Nanobody substitutions against a DUF5062 domain-containing protein

The target is a DUF5062 domain-containing protein from Alteromonadaceae: MKKLKNEQQLLKMAISVGETYAKNRGYDGFSQTMGQKEKVEIIYRLLVNDKLITALGNDSEDLLSMKHRLAVWIKNKLPANHALLK

The starting nanobody, numbered sequentially rather than by an antibody scheme, is: QVQLVESGGGLVQAGGSLRLSCAASGISIKKKILAWYRQDPGKQRALVARIIGSSGTGYDDSVKGRFTISRDNAKNTVHLQMNSLKPEDTAVYYCNAFDTALRRDYWGQGTQVTVSS

Predicted starting complex, target first:
Amino acid sequence: MKKLKNEQQLLKMAISVGETYAKNRGYDGFSQTMGQKEKVEIIYRLLVNDKLITALGNDSEDLLSMKHRLAVWIKNKLPANHALLK
Amino acid sequence: QVQLVESGGGLVQAGGSLRLSCAASGISIKKKILAWYRQDPGKQRALVARIIGSSGTGYDDSVKGRFTISRDNAKNTVHLQMNSLKPEDTAVYYCNAFDTALRRDYWGQGTQVTVSS
């Protein structure tokens, strides 16, 4: 798996956008004490459920791979001239 | 074979409580989105509660503060604690599990909850 330029910053944005998405889908927001692993899992599974990203295979469903899928998801939503894509 | 089996339904007076349980076999619930739906006569199933991961919960507005969904991965079970029950909570309740990797839903057979005034 090849890492994206600015992947950690893309992931941070994906978590923020993903929380807003989850709230609009009727989920509670993330608590202040919720760890990143749990936030990533919630957003990842919701996006797969809603057919917004492709599922990882059962044997490939590790945290690093889920984080990467979320970063790719946000990358694809940004305009090509966005600072994080340069 | 994958099977979800609900239990814990029944007749209860308004203001009472019930705890629904859903036992899964043939799959692990650990990596699944888990939910409870209800079905009124002549209507489609409606979402009541959903849980993703250990604490990513969402509830229909009509049950917020009264119902609590939980999962027990060690026992491979899902629960719905139903407090302060009202006659309008009367319905058949179904357990649902969504497998993210297979993108497949599994459903139980349902359990009747009847709340009398």
């Amino acid at each position: 798996m090849k890492k994206l330029k600015n992947e950690q910053q893309l992931l941070k944005m994906a978590i923020s956008v993903g929380e807003t998405y989850a709230k609009n889908r009727g989920y509670d927001g993330f608590s202040q004490t919720m760890g990143q692993k749990e936030k990533v899992e919630i957003i990842y599974r919701l996006l797969v459920n809603d057919k917004l990203i492709t599922a990882l295979g059962n044997d490939s469903e590790d945290l690093l791979s889920m984080k990467h899928r979320l970063a790719v998801w946000i990358k694809n939503k940004l305009p090509a001239n966005h600072a994080l894509l340069k | 074979q994958v099977q979800l089996v609900e239990s814990g339904g029944g007749l209860v007076q308004a203001g009472g409580s019930l705890r629904l349980s859903c036992a899964a076999s043939g799959i692990s619930i650990k990596k699944k989105i888990l939910a409870w739906y209800r079905q009124d006569p002549g209507k489609q199933r409606a979402l009541v509660a959903r849980i993703i991961g250990s604490s990513g919960t969402g509830y229909d507005d009509s049950v917020k503060g009264r119902f609590t969904i939980s999962r027990d991965n060690a026992k491979n079970t899902v629960h719905l604690q139903m407090n302060s029950l009202k006659p309008e909570d009367t319905a058949v309740y179904y357990c649902n599990a969504f497998d993210t990797a297979l993108r497949r839903d599994y459903w139980g057979q349902g359990t009747q909850v009847t709340v009398s005034s």

Nothing here has been tested at the bench, and all structures and effects on binding are computed predictions.

Problem: In CDR1 of the starting nanobody, K31 makes a hydrogen bond through its backbone to the target's R45. What does K31→R do?

Solution: Predicted binding is reduced. R31 keeps the backbone bond and now lies against target R45, bringing like charges close together. Repulsion between the arginines probably outweighs the added packing. The starting design remains the baseline, the best design so far, on which each variant is built.

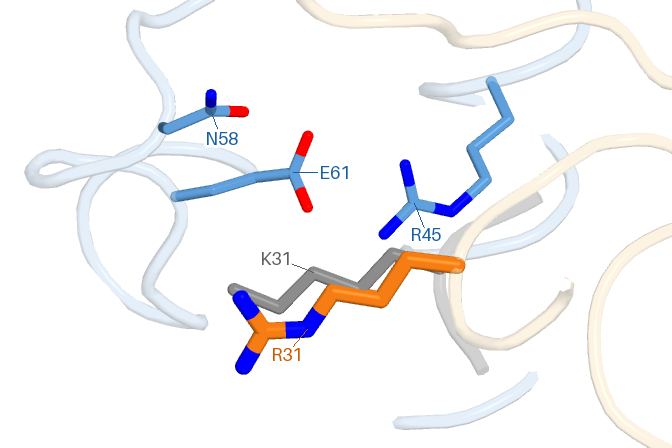
K31→R near target R45, N58 and E61, with the old side chain gray, the new one orange and the target's residues blue. In every panel, a dashed line is a polar contact in that particular model; the discussion ignores those that don't recur across predictions.

Problem: The binder's G56, in CDR2, grazes target Y27, E38 and I42. In CDR3, T100 rests on target Y44, R45 and V48 and hydrogen-bonds to R45, while A101 lies against target N58. How does G56→W/T100→W/A101→V fare?

Solution: This variant is predicted to bind far more weakly, and it cannot be placed reliably on the target. The tryptophans may need more room than the interface offers, and position 100 loses its hydroxyl, but the blame cannot be assigned to any one substitution. All three are dropped.

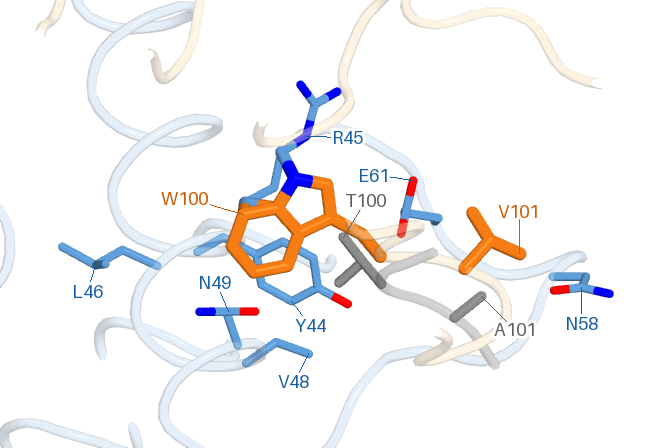
T100→W and A101→V near target Y44, R45, L46, V48, N49, N58 and E61.

Problem: The binder's G58, in CDR2, only brushes the target's loop residues G26 and Y27. What follows from G58→V?

Solution: The modelled interaction gets much stronger, and this variant becomes the baseline. V58 settles against target G26 and Y27, plausibly covering surface that glycine, with no side chain, leaves open.

The rest of the interface shifts too. The binder gains hydrogen bonds from S55 to the backbone of target G29, from T100 to target E61 and from R103 to the backbone of target V48, and its R50 no longer sits near the like charge of target R25. It gives up the S55 backbone bond to target E38 and the packing of F98 on target N49. The benefit may thus come partly from a better seating of the whole nanobody.

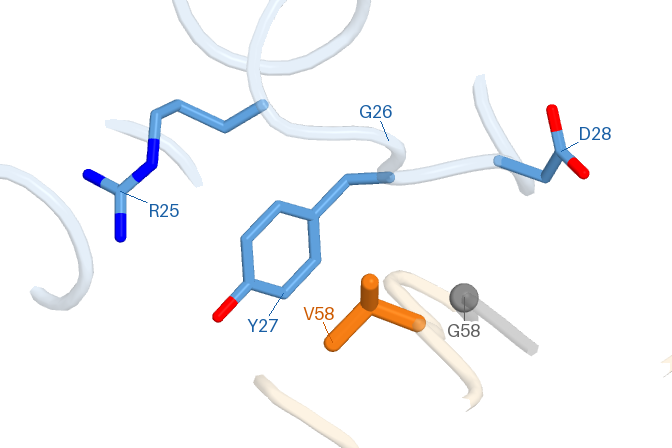
G58→V near target R25, G26, Y27 and D28.

Problem: In CDR3, the binder's R103 now hydrogen-bonds to the backbone of target V48 and lies against target K51, another positive residue. What is the effect of R103→N?

Solution: The substitution is predicted to weaken binding greatly, so R103 stays. N103 makes only faint contact with target K51 and no bond to V48, and the binder's S55 loses its bond to target G29. The reach of arginine seems to be worth more than relief from the neighbouring charge.

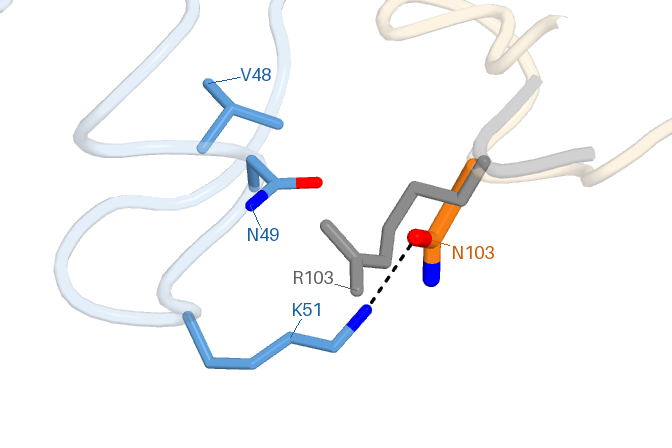
R103→N near target V48, N49 and K51.

Problem: The binder's V58 sits against target G26 and Y27. How does the complex respond to V58→I?

Solution: Predicted binding is sharply reduced, and no dependable arrangement of the complex emerges. Isoleucine is only a methylene group larger than valine, so the contacts alone hardly explain so large a drop. With glycine also inferior, the site may have a narrow size preference. V58 is kept.

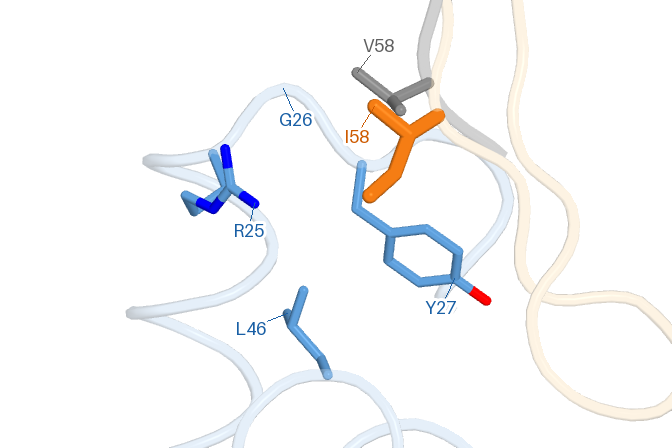
V58→I near target R25, G26, Y27 and L46.

Problem: The binder's T57, in CDR2, pairs with target D28 through a hydrogen bond between their backbones. What happens with T57→V?

Solution: The variant is predicted to bind much more weakly and is set aside, with its position on the target uncertain. Valine has nearly the shape of threonine and could make the same backbone bond, which points to the missing hydroxyl. The T57 side chain bonds to target D28 in the starting design, but that bond is not evident in this baseline, so the explanation is tentative.

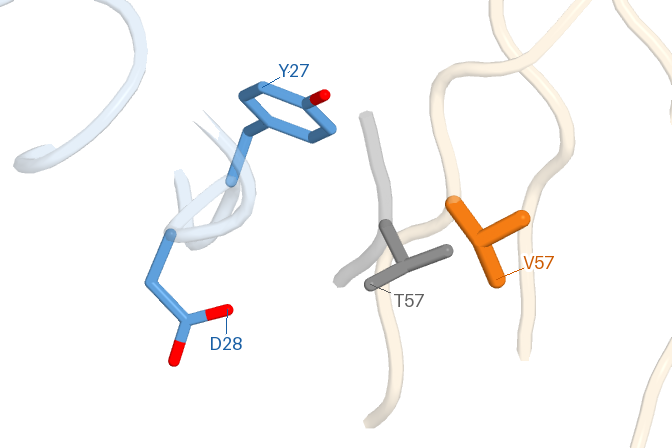
T57→V near target Y27 and D28.

Problem: The binder's S54, in CDR2, can hydrogen-bond to target E38. Its T100 bonds to target R45 and E61 and rests on R45 and V48, and its A101 meets target N58. What comes of S54→G/T100→I/A101→G?

Solution: Together these are predicted to destabilize the complex severely, leaving no trustworthy binding mode. The variant removes hydroxyls that face charged target residues, and the glycines may loosen their loops. These effects cannot be separated, and the baseline stands.

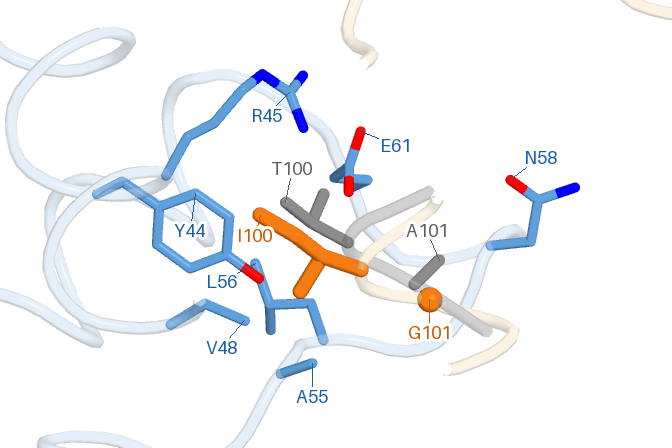
T100→I and A101→G, laid onto the earlier design's pose, near target Y44, R45, V48, A55, L56, N58 and E61.

Problem: The binder's F98, in CDR3, has only a glancing contact with target N49. What does F98→M change?

Solution: The modelled interaction becomes far weaker, with no well-defined complex, and F98 is retained. So light a contact does not account for the loss. The rigid ring may support the shape of CDR3 in a way that flexible methionine cannot.

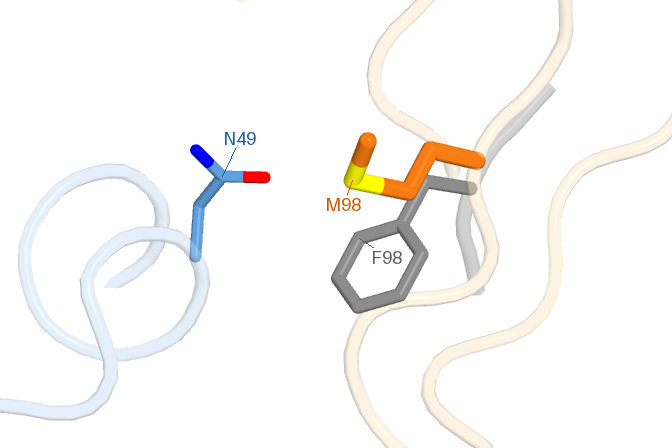
F98→M near target N49.

Problem: With the binder's T57 joined backbone to backbone with target D28, what is the result of T57→P?

Solution: Predicted binding falls steeply, the nanobody finds no convincing placement, and proline is discarded. Like valine, it lacks the hydroxyl. It also has no backbone NH and restricts the chain's geometry, either of which could further disturb the pairing with target D28.

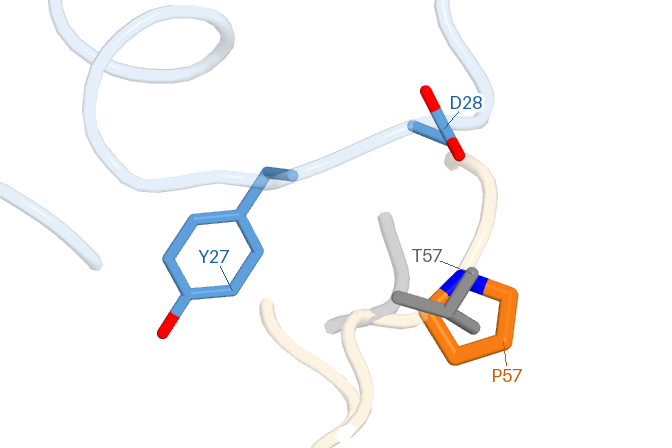
T57→P, laid onto the earlier design's pose, near target Y27 and D28.

Problem: The binder's G53, in CDR2, lightly touches E41 and I42 on a target helix. How does G53→L turn out?

Solution: Leucine is predicted to weaken binding drastically, and the geometry of the complex is left unresolved. There may be no room for it against the helix, or the loop may need a backbone conformation that glycine adopts easily. A lightly touching glycine does not always mark a space to fill, and G53 stays.

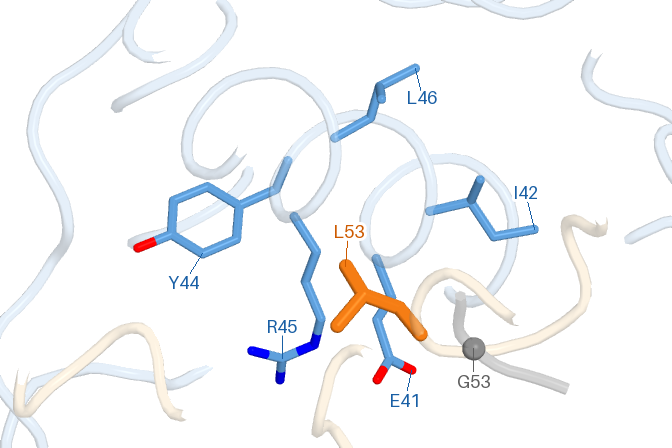
G53→L, laid onto the earlier design's pose, near target E41, I42, Y44, R45 and L46.

Problem: The backbone partner of the binder's T57, target D28, is acidic. What does T57→R do?

Solution: This variant is predicted to bind far more weakly and yields no reliable structure of the complex, so there is no sign of a salt bridge. Valine, proline and arginine all do badly here, which suggests that the site needs the small, polar side chain of threonine as well as its backbone. The baseline keeps T57.

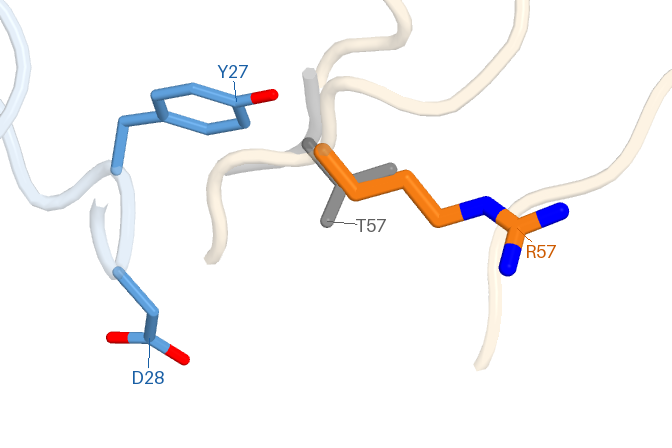
T57→R near target Y27 and D28.

Problem: The binder's D105, in CDR3, has no lasting contact with the target. What is the outcome of D105→H?

Solution: Predicted binding is improved, and H105 joins V58 in the baseline. The histidine has no persistent target contact either, so the interface does not explain the gain. Removing a negative charge might act indirectly, perhaps on the conformation of CDR3.

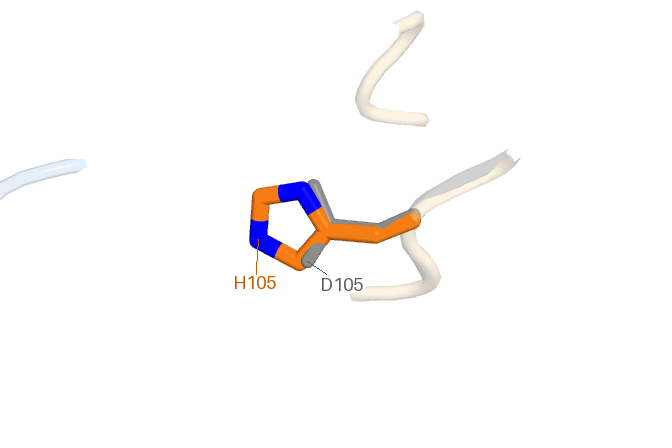
D105→H, with no target residue close enough to be drawn.

Problem: The binder's K30 and K32, in CDR1, make no sustained contact with the target, and its G56 skims target Y27, D28 and I42. What happens with K30→S/K32→L/G56→I?

Solution: The combination is predicted to stabilize the complex, and all three substitutions are carried forward. S30 and L32 remain clear of the target, while I56 nestles among target Y27, G29, F30, M34 and I42. The binder also gains a bond from S54 to target E38, packing of F98 on target V48 and a backbone bond from A101 to target E61. It loses the contact of I52 with target R45 and the bond from S55 to target G29.

Isoleucine suits this largely nonpolar patch, and may fit where the bulkier tryptophan of the earlier combination would not. However, neither is tested alone, and removing the lysines could also contribute, so the credit belongs to the set.

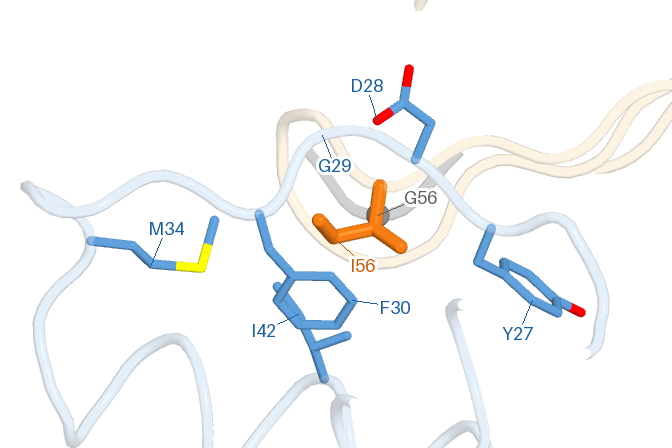
G56→I near target Y27, D28, G29, F30, M34 and I42.

Problem: The binder's A101 now lies against target N58 and E61, with a backbone hydrogen bond to E61. How does A101→I fare?

Solution: It is predicted to weaken binding, and alanine stays. I101 still touches both target residues but loses the backbone bond. Also gone are the binder's K31 backbone bond to target R45, its T100 bond to target E61 and its L102 contact with target N58. The larger side chain probably nudges CDR3 away from its polar partners.

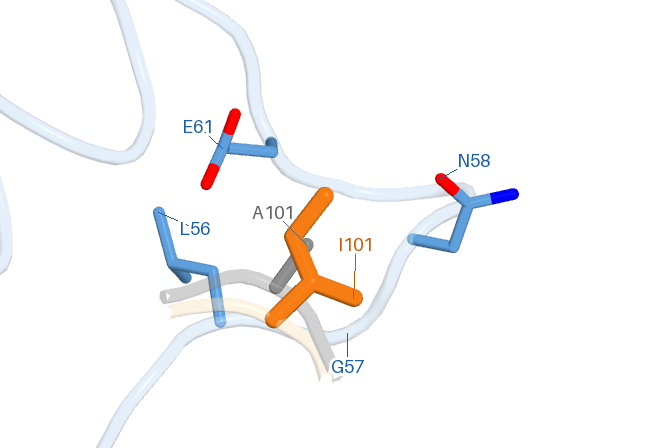
A101→I near target L56, G57, N58 and E61.

Problem: The binder's T100 hydrogen-bonds to target R45 and E61 while resting on R45 and V48. What follows from T100→V?

Solution: Predicted binding is greatly reduced, no settled complex is found, and T100 is kept. Valine swaps the hydroxyl for a methyl at almost the same size, so the lost hydrogen bonds are the likely cause. The earlier variants with tryptophan or isoleucine here also lack that hydroxyl, although they carry other changes.

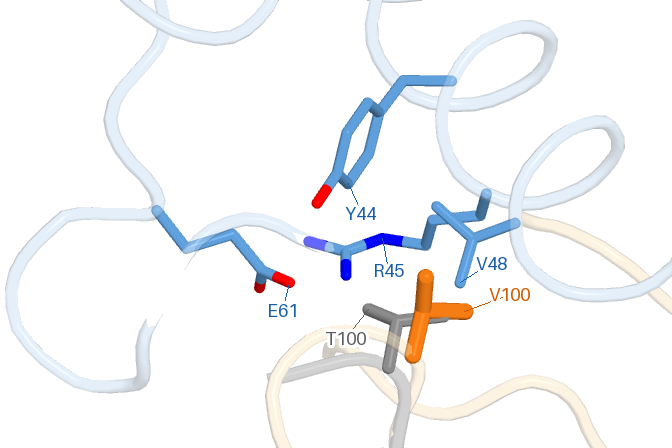
T100→V, laid onto the earlier design's pose, near target Y44, R45, V48 and E61.

Problem: The binder's R50, in CDR2, both hydrogen-bonds to target Y27 and lies against it. What does R50→E do?

Solution: The modelled interaction gets much weaker, and the substitution is not adopted. E50 still bonds to target Y27 but no longer packs against it, and the binder's A101 loses its backbone bond to target E61. A hydrogen bond alone appears insufficient, with the length and perhaps the positive charge of arginine better suited to the aromatic ring.

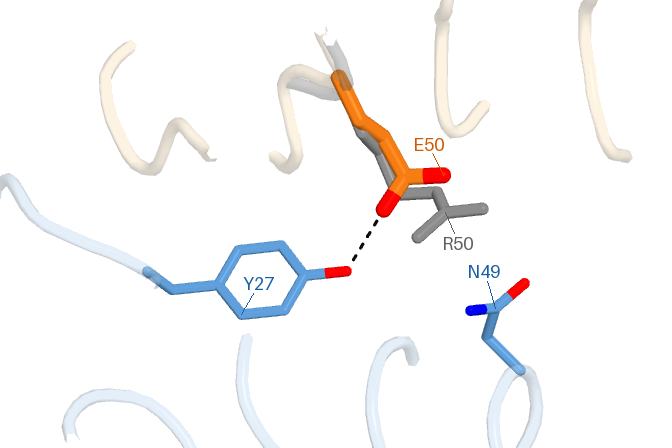
R50→E near target Y27 and N49.

The best design overall carries K30→S/K32→L/G56→I/G58→V/D105→H. It is predicted to bind far more tightly than the starting nanobody, and its interface is modelled with confidence.

Its sequence is: QVQLVESGGGLVQAGGSLRLSCAASGISISKLILAWYRQDPGKQRALVARIIGSSITVYDDSVKGRFTISRDNAKNTVHLQMNSLKPEDTAVYYCNAFDTALRRHYWGQGTQVTVSS

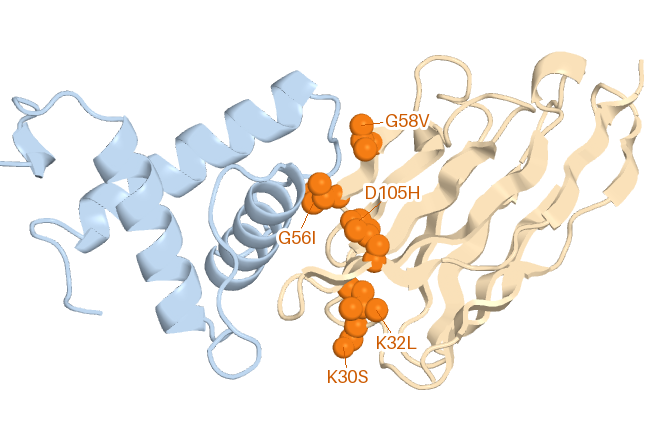
The whole final complex, with the target pale blue, the binder pale orange and the side chains that differ from the start as orange spheres.

Against this target, the predictions favor a CDR2 that covers Y27 and its surroundings with closely fitted side chains. On the binder, that means arginine at 50, isoleucine at 52 and valine at 58, along with isoleucine at 56 as part of a favorable set with S30 and L32. They also favor glycine at 53, retain S54 facing target E38, and call for threonine at 57 beside target D28.

In CDR3, the predictions favor threonine at 100 to bond with target R45 and E61, a small alanine at 101, phenylalanine at 98 and a long arginine at 103. Histidine is preferred to aspartate at 105, for reasons the contacts leave open. In CDR1, K31 and I33 meet target R45.

The changes to avoid, by these predictions, are an arginine at binder position 31 beside target R45, an acid at 50, extra bulk at 53 or 101, a step beyond valine to isoleucine at 58, and replacement of the threonine at 57 or 100, even by a nonpolar residue of the same shape.